# Fitting a helical minibinder to a Collimonas PAAR protein

How can a small helical protein cover a surface where greasy side chains lie among lysines and exposed backbone? Burying the former is favorable, but burying polar groups without a partner has a cost. That is the problem posed by this site on a PAAR motif-containing protein from Collimonas.

Target sequence, possibly one domain of the protein: MVMRNWLCEPDKPETGGYILPNPAITVTVGNNIRAALIGSKAYCEACKSIGMIAKAGSPRRMNFMGEIALDHDILLCKCPKPPRMIATSTSTHQYDDMAQGAGIAPSATAAVSTLLTSAGSASPP

Starting 64-residue binder: SEIIEKAFKLMDDFMEEYEKVGGKGISPEYRRRVVREMRKLAKKNPDDEEFLENIQLRIDFILQ

Backbone model:
């Protein structure tokens, strides 16, 4: 069981920057701190670009008005290696994405090699 | 490179639409079109593993 803190608006990418405020989000923690969602925008100081927060680890999320982003989710900015979002605003709002010990990989859904092999020559069963 | 810049532009355009209509407002057909274009760009730059990983991460986001 790996509990991951909710990502919140004051949190930052590991590379520096900020999450862009979104007043439409009504989900808060603690002292009226807005949660961040999958698809929230953040600025990365390293590459000077705005990207969207995307899932790392398991795709399983708590869904309120959108899926809540978690500690170590990735930022799809223009960095060659997407930075991790670092959740420091709460220690009481957490979620187990049920990755079951696989760690917090950038994506759980696709192998890179499938982008190149449109023919998809599969081995026999 | 030019291929990488095209991929970033595709994602920027998707992000603009996402902001306008929200994730649920984006049609499956538009998602498939953007993914198809991303895959074409990936095939034009097959030796750049970091780029291919970045493309795949974007595809995963677009299809969710």
């Amino acid at each position: 069981m790996v509990m991951r803190n909710w990502l919140c608006e004051p949190d930052k990418p590991e590379t520096g920057g900020y999450i862009l405020p979104n007043p439409a989000i009504t989900v808060t923690v603690g002292n009226n701190i807005r949660a961040a969602l999958i698809g929230s925008k953040a600025y990365c100081e390293a590459c000077k670009s705005i990207g969207m927060i995307a899932k790392a680890g398991s795709p399983r999320r708590m869904n309120f008005m959108g899926e809540i982003a978690l500690d170590h989710d990735i930022l799809l900015c223009k960095c060659p290696k997407p930075p991790r979002m670092i959740a420091t605003s709460t220690s009481t709002h957490q979620y187990d994405d049920m990755a079951q010990g696989a760690g917090i990989a950038p994506s759980a859904t696709a192998a890179v090699s499938t982008l190149l092999t449109s023919a998809g020559s599969a081995s026999p069963p | 490179s030019e291929i990488i810049e095209k991929a970033f532009k595709l994602m920027d355009d998707f992000m603009e639409e996402y902001e306008k209509v929200g994730g649920k407002g984006i049609s499956p057909e538009y998602r498939r079109r953007v993914v198809r274009e991303m895959r074409k760009l990936a095939k034009k730059n097959p030796d750049d593993e970091e780029f291919l990983e970045n493309i795949q991460l974007r595809i995963d986001f677009i299809l969710q």

All structures and binding outcomes here come from computation, not measurement. Edits are always made in the binder, and each design is compared with the parent, the best design up to that point.

## 1. M11F

Problem: Met11, in helix 1, only grazes the target's Met52 and Leu76. What does an aromatic ring do here?

Solution: It is predicted to destabilize the complex greatly. Phe11 just brushes target Leu76, the binder shifts, and helix 1 loses contacts with target Gly39, Gly51 and Lys78 while others form elsewhere. The rigid ring probably fits less easily than methionine.

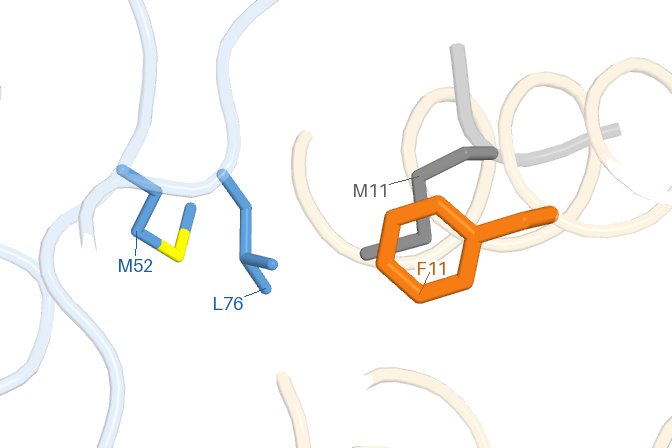
M11F near target Met52 and Leu76, with the old side chain gray, the new one orange and target residues blue. Only one of the repeated predictions is pictured each time, with dashes for its possible hydrogen bonds; the text goes by what most predictions agree on, which may be fewer bonds.

## 2. L52Y

Problem: Leu52, in helix 3, rests against Val112, Leu115 and Leu116 of a target helix. How does tyrosine compare?

Solution: This design is expected to be a weaker binder. Tyr52 keeps only a glancing contact with target Leu116, and binder Glu53 leaves target Val112. A flat, polar-tipped ring seems ill suited to this aliphatic surface.

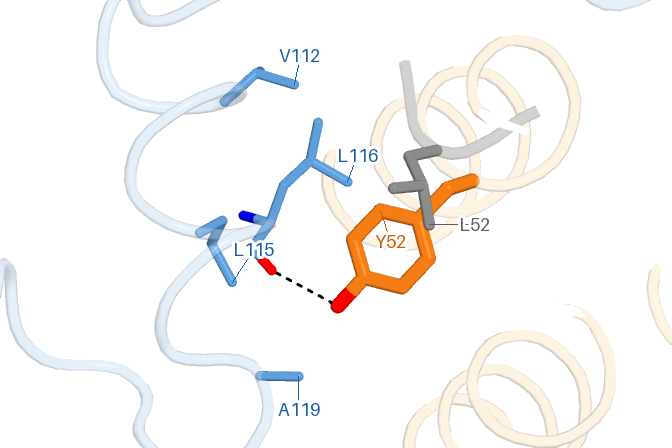
L52Y beside target Val112, Leu115 and Leu116.

## 3. F61Y

Problem: Phe61, in helix 3, sits on the target's Ile38, Gly39, Met52, Ala54 and Leu76. What follows from adding a hydroxyl?

Solution: The edit is predicted to be strongly deleterious. Tyr61 has the same neighbors, but binder Tyr18 loses target Gly39 and Met52. The hydroxyl may be costly to bury in this nonpolar patch, or may crowd helix 1.

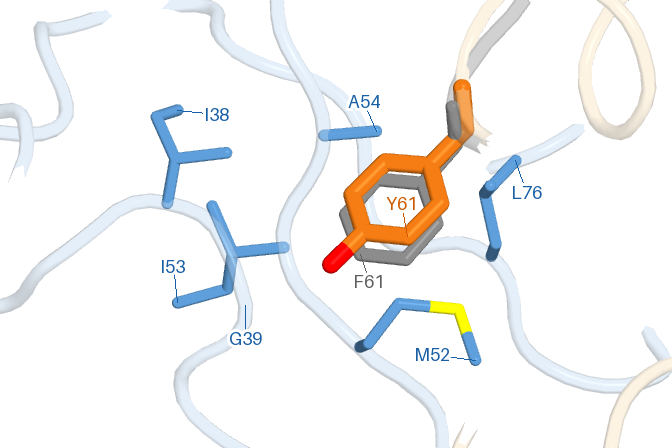
F61Y among target Ile38, Gly39, Met52, Ala54 and Leu76.

## 4. E19D+R39Y+K43Q

Problem: Glu19, in helix 1, forms a salt bridge with target Lys41. In helix 2, Arg39 grazes target Leu115, and Lys43 grazes target Leu115, Leu116 and Ser118. What happens when all three change?

Solution: A weaker binder is expected. Asp19 keeps the salt bridge, Tyr39 skims both target leucines, and Gln43 lies against target Leu116. Binder Glu53 loses target Val112, but other contacts appear, so the cause is unclear.

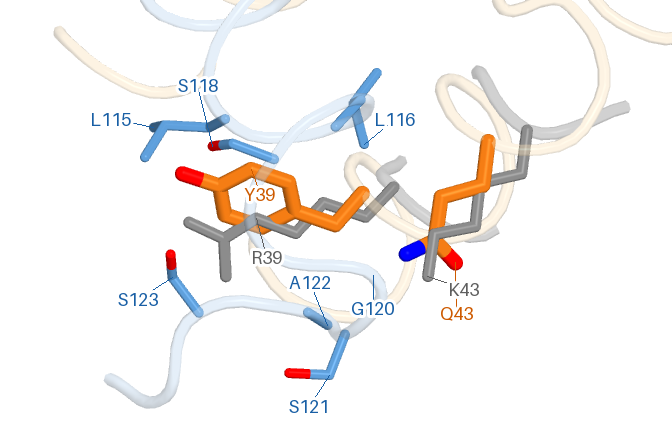
R39Y and K43Q near target Leu115, Leu116 and Ser118.

## 5. F8W+L52Y+I55V

Problem: Phe8, in helix 1, leans on target Lys78. In helix 3, Leu52 meets target Val112, Leu115 and Leu116, and Ile55 meets target Leu115. How do two larger residues and a smaller one fare?

Solution: Together they are predicted to destabilize the complex. Trp8 stays on target Lys78, but neither Tyr52 nor Val55 holds a lasting contact. L52Y is unfavorable alone and may account for the loss.

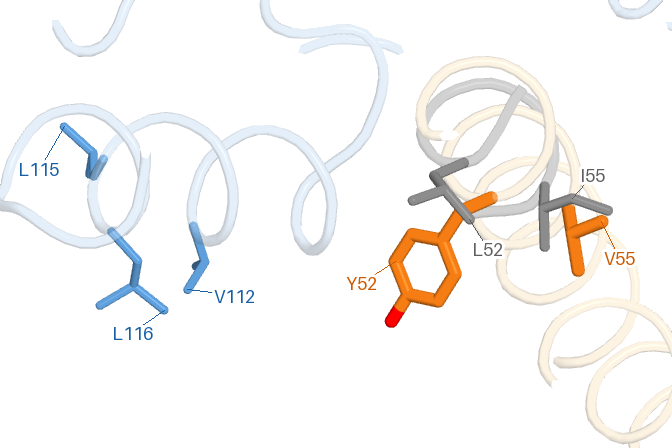
L52Y and I55V facing target Val112, Leu115 and Leu116.

## 6. F8W+M15D+Y18V

Problem: Along helix 1, Phe8 touches target Lys78, Met15 covers target Gly51 and Met52, and Tyr18 meets target Gly39 and Met52. What does remodeling this face do?

Solution: The result is expected to be a much weaker binder. Trp8 and Asp15 keep target Lys78 and Met52 respectively, Val18 falls out of contact, and binder Phe61 loses target Ile38. Lost bulk and a charge against nonpolar surface are both plausible causes.

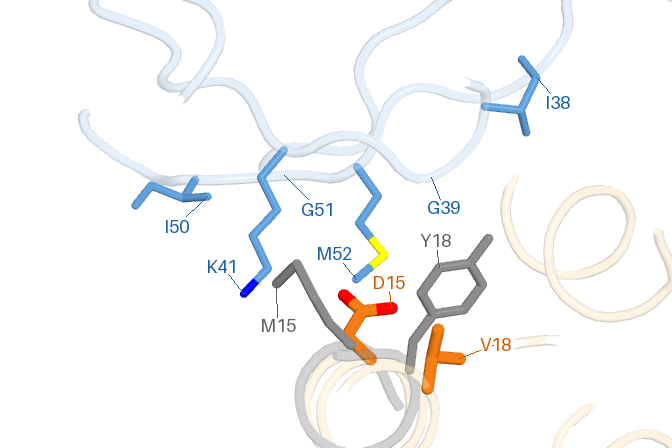
M15D and Y18V near target Gly39, Gly51 and Met52.

## 7. P46I+L57Y+D60Y

Problem: Pro46, in a loop, touches target Leu116. In helix 3, Leu57 nestles among target Ile74, Leu76, Pro82 and Pro106, and Asp60 hydrogen-bonds to target Ser107. What is the effect of an isoleucine and two tyrosines?

Solution: The combination is predicted to be highly deleterious. The binder shifts and Ile46 disengages. Tyr57 reaches target Ile104 and hydrogen-bonds to Arg84 but leaves Leu76 and Pro106, while Tyr60 trades its hydrogen bond for contact with target Lys55. The rings may be too bulky, though no edit is isolated.

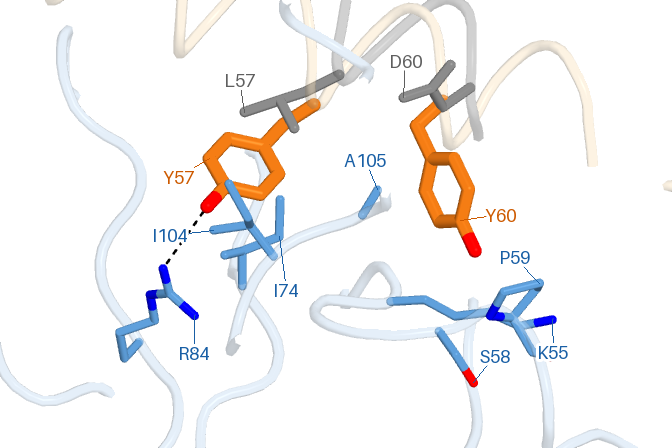
L57Y and D60Y with target Lys55, Ile74, Arg84 and Ile104.

## 8. F61M

Problem: Phe61 covers target Ile38, Gly39, Met52, Ala54 and Leu76. How does a flexible chain compare with the ring?

Solution: F61M is predicted to stabilize the complex, and this design becomes the parent. Met61 keeps all those partners except Gly39. Binder Phe14, Met15 and Lys43 gain target Met52, Ile50 and Ala119, respectively. Methionine is nonpolar yet slimmer, which may let helix 1 settle closer.

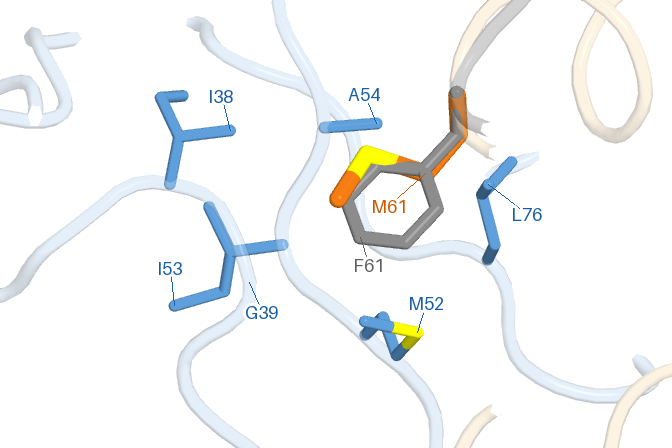
F61M among target Ile38, Gly39, Met52, Ala54 and Leu76.

## 9. E19S+E49R+L57V

Problem: Glu19 pairs with target Lys41, Glu49 in helix 3 grazes target Val112, and Leu57 sits among target Ile74, Leu76, Pro82 and Pro106. What comes of shortening two side chains and reversing a charge?

Solution: A far weaker binder is expected, with no reliable placement on the target. Serine cannot form the salt bridge and valine may underfill the leucine's niche, but the effects cannot be separated.

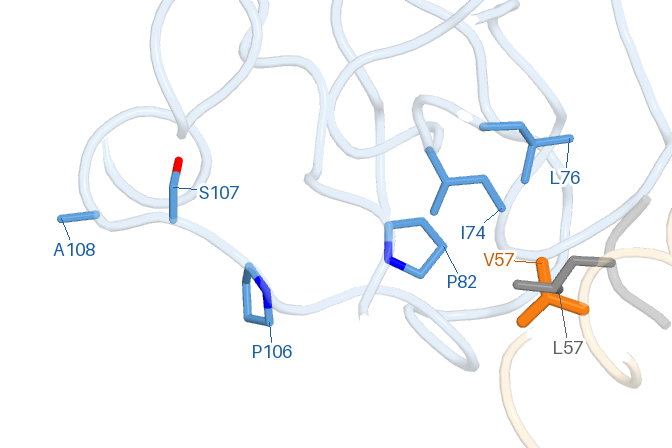
L57V near target Ile74, Leu76, Pro82 and Pro106.

## 10. F14I+L52I+D60Y

Problem: Phe14, in helix 1, contacts target Met52. Binder Leu52 touches target Val112 and Leu116, and Asp60 hydrogen-bonds to target Ser107. How do two isoleucines and a tyrosine perform?

Solution: They are predicted to destabilize the complex severely, leaving its arrangement uncertain. Removing Asp60's carboxylate may matter, as may placing beta-branched residues in helices.

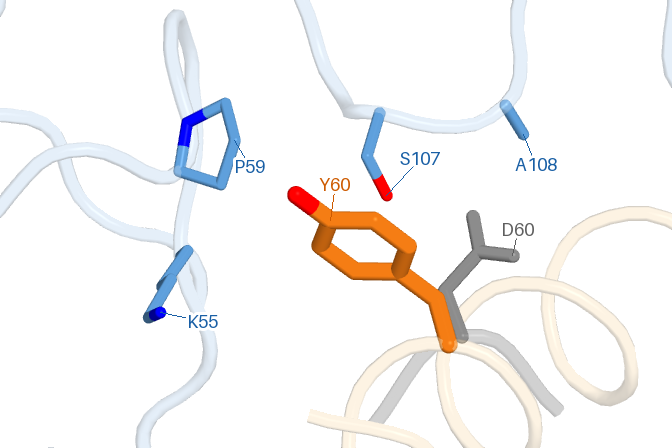
D60Y overlaid on the parent's pose, near target Lys55, Ser107 and Ala108.

## 11. K6E

Problem: Lys6, in helix 1, has no lasting contact with the target. What does reversing its charge do?

Solution: The edit is predicted to be neutral and is not kept. Glu6 also stays clear of the target, which probably explains the indifference.

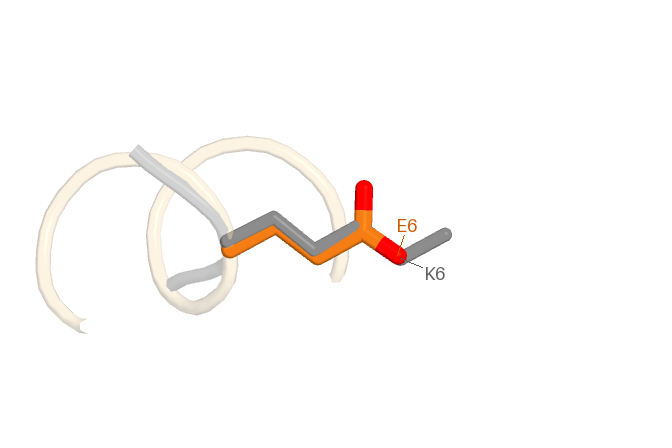
K6E, with no target residue close enough to draw.

## 12. Q56R

Problem: In the parent, Gln56 of helix 3 touches target Ala111. What does a longer, charged side chain do?

Solution: Predicted binding is essentially unchanged, so the parent stays. Arg56 lies against target Ser107 and Val112, and binder Lys43 moves from target Ala119 to Leu116. One set of contacts apparently replaces another of similar worth.

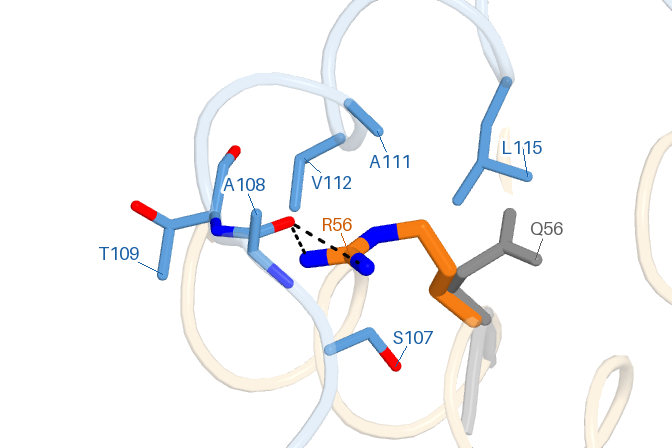
Q56R near target Ser107, Ala111 and Val112.

## 13. F14H+K43L+R58K

Problem: Phe14 touches target Met52, and Lys43 touches target Ala119. Arg58, in helix 3, lies on target Leu76 and hydrogen-bonds to the backbone of target Cys77. What happens when all are replaced?

Solution: The set is predicted to be strongly deleterious, and no trustworthy pose emerges. Lysine keeps the charge but may not reproduce arginine's backbone bond; the other edits could also contribute.

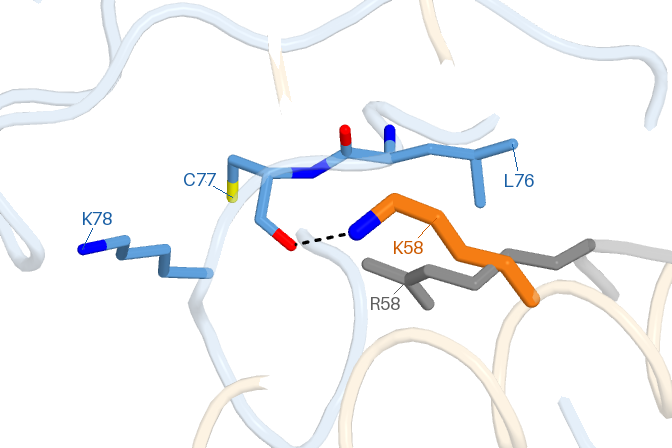
R58K beside target Leu76, Cys77 and Lys78.

## 14. R58M

Problem: Arg58 combines packing on target Leu76 with a hydrogen bond to the backbone of target Cys77. How does methionine alone compare?

Solution: This design is expected to be a much weaker binder, and it cannot be placed with confidence. Methionine's side chain cannot donate a hydrogen bond, suggesting that arginine's guanidinium group anchors helix 3.

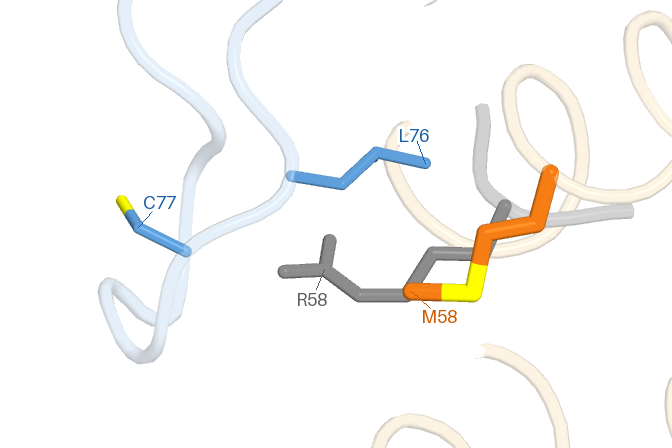
R58M beside target Leu76 and Cys77.

## 15. P28M+Q56R+I59L

Problem: Pro28, in helix 2, makes no lasting target contact. In helix 3, Gln56 touches target Ala111 and Ile59 grazes target Leu115. What do these edits do together?

Solution: They are predicted to be beneficial, and all three pass into the new parent. The binder shifts: Arg56 meets target Val112, Ser113 and Leu116, Leu59 rests on target Leu115 and Leu116, and Met28 stays out of contact. Binder Ile55 loses target Leu115, but binder Asn54, Asp60 and Gln64 gain hydrogen bonds to the target's Cys79 backbone, Ala108 backbone and Lys55, respectively. Helix 3 probably seats better. Q56R alone is neutral, so the gain appears to need at least one other edit.

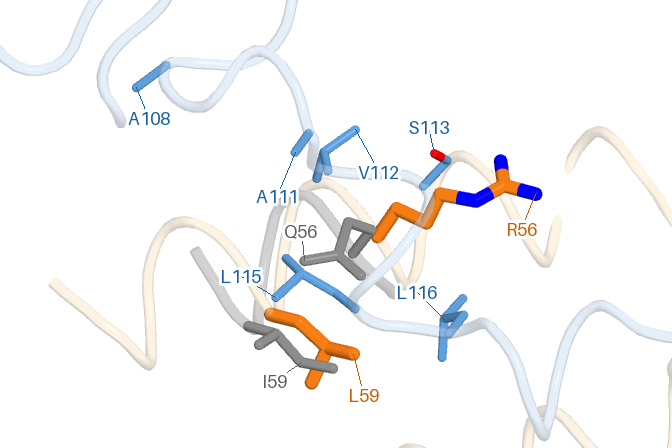
Q56R and I59L against target Val112, Ser113, Leu115 and Leu116.

## 16. L52W

Problem: In this parent, binder Leu52 only brushes target Leu116. What does tryptophan do in its place?

Solution: L52W is predicted to destabilize the complex sharply, with no dependable pose. As with tyrosine, an aromatic ring seems to fit poorly beside the target helix.

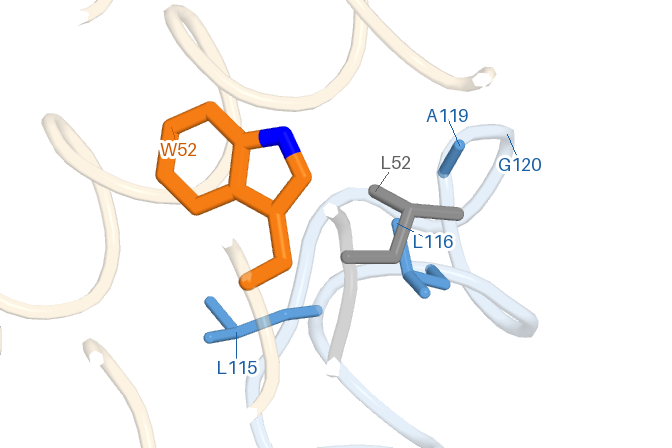
L52W near target Leu115, Leu116 and Ala119.

## What this target wants

The best design overall is design 15, carrying P28M+Q56R+I59L+F61M. Its interface is confidently modelled, and it is expected to be a much stronger binder than the start.

Final sequence: SEIIEKAFKLMDDFMEEYEKVGGKGISMEYRRRVVREMRKLAKKNPDDEEFLENIRLRLDMILQ

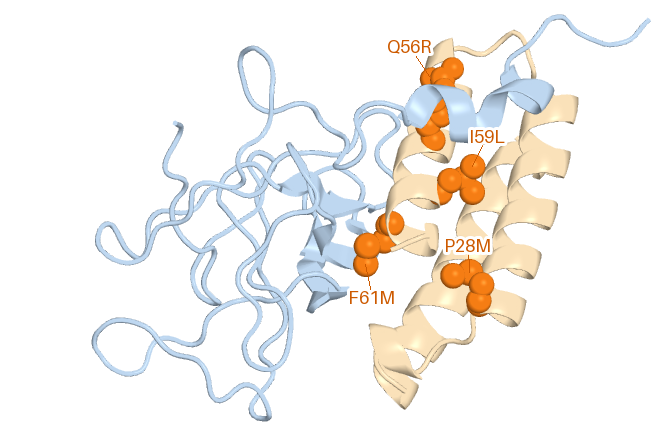
The final complex, with the target pale blue, the binder pale orange and side chains that differ from the start as orange spheres.

The predictions favor an interface carried by helix 3. Binder position 61 suits nonpolar, flexible methionine against target Ile38, Met52, Ala54 and Leu76. Position 58 calls for arginine, bonded to the target's Cys77 backbone. Binder Arg56 and Leu59, favored as part of a group, cover the target helix around Leu116. Binder Leu57 lies among target Ile74, Pro82 and Pro106, while binder Asn54 and Asp60 bond to target loops.

Helix 1 adds Phe14, Met15 and Tyr18 over target Met52, and Glu19 opposite target Lys41. The case for keeping these, Leu57 and Asp60 is less certain, because they change only in combinations.

The predictions disfavor phenylalanine at binder position 11, tyrosine or tryptophan at 52, tyrosine at 61 and methionine at 58. Close-fitting nonpolar side chains and polar groups that reach the target's backbone fare better than added aromatic bulk.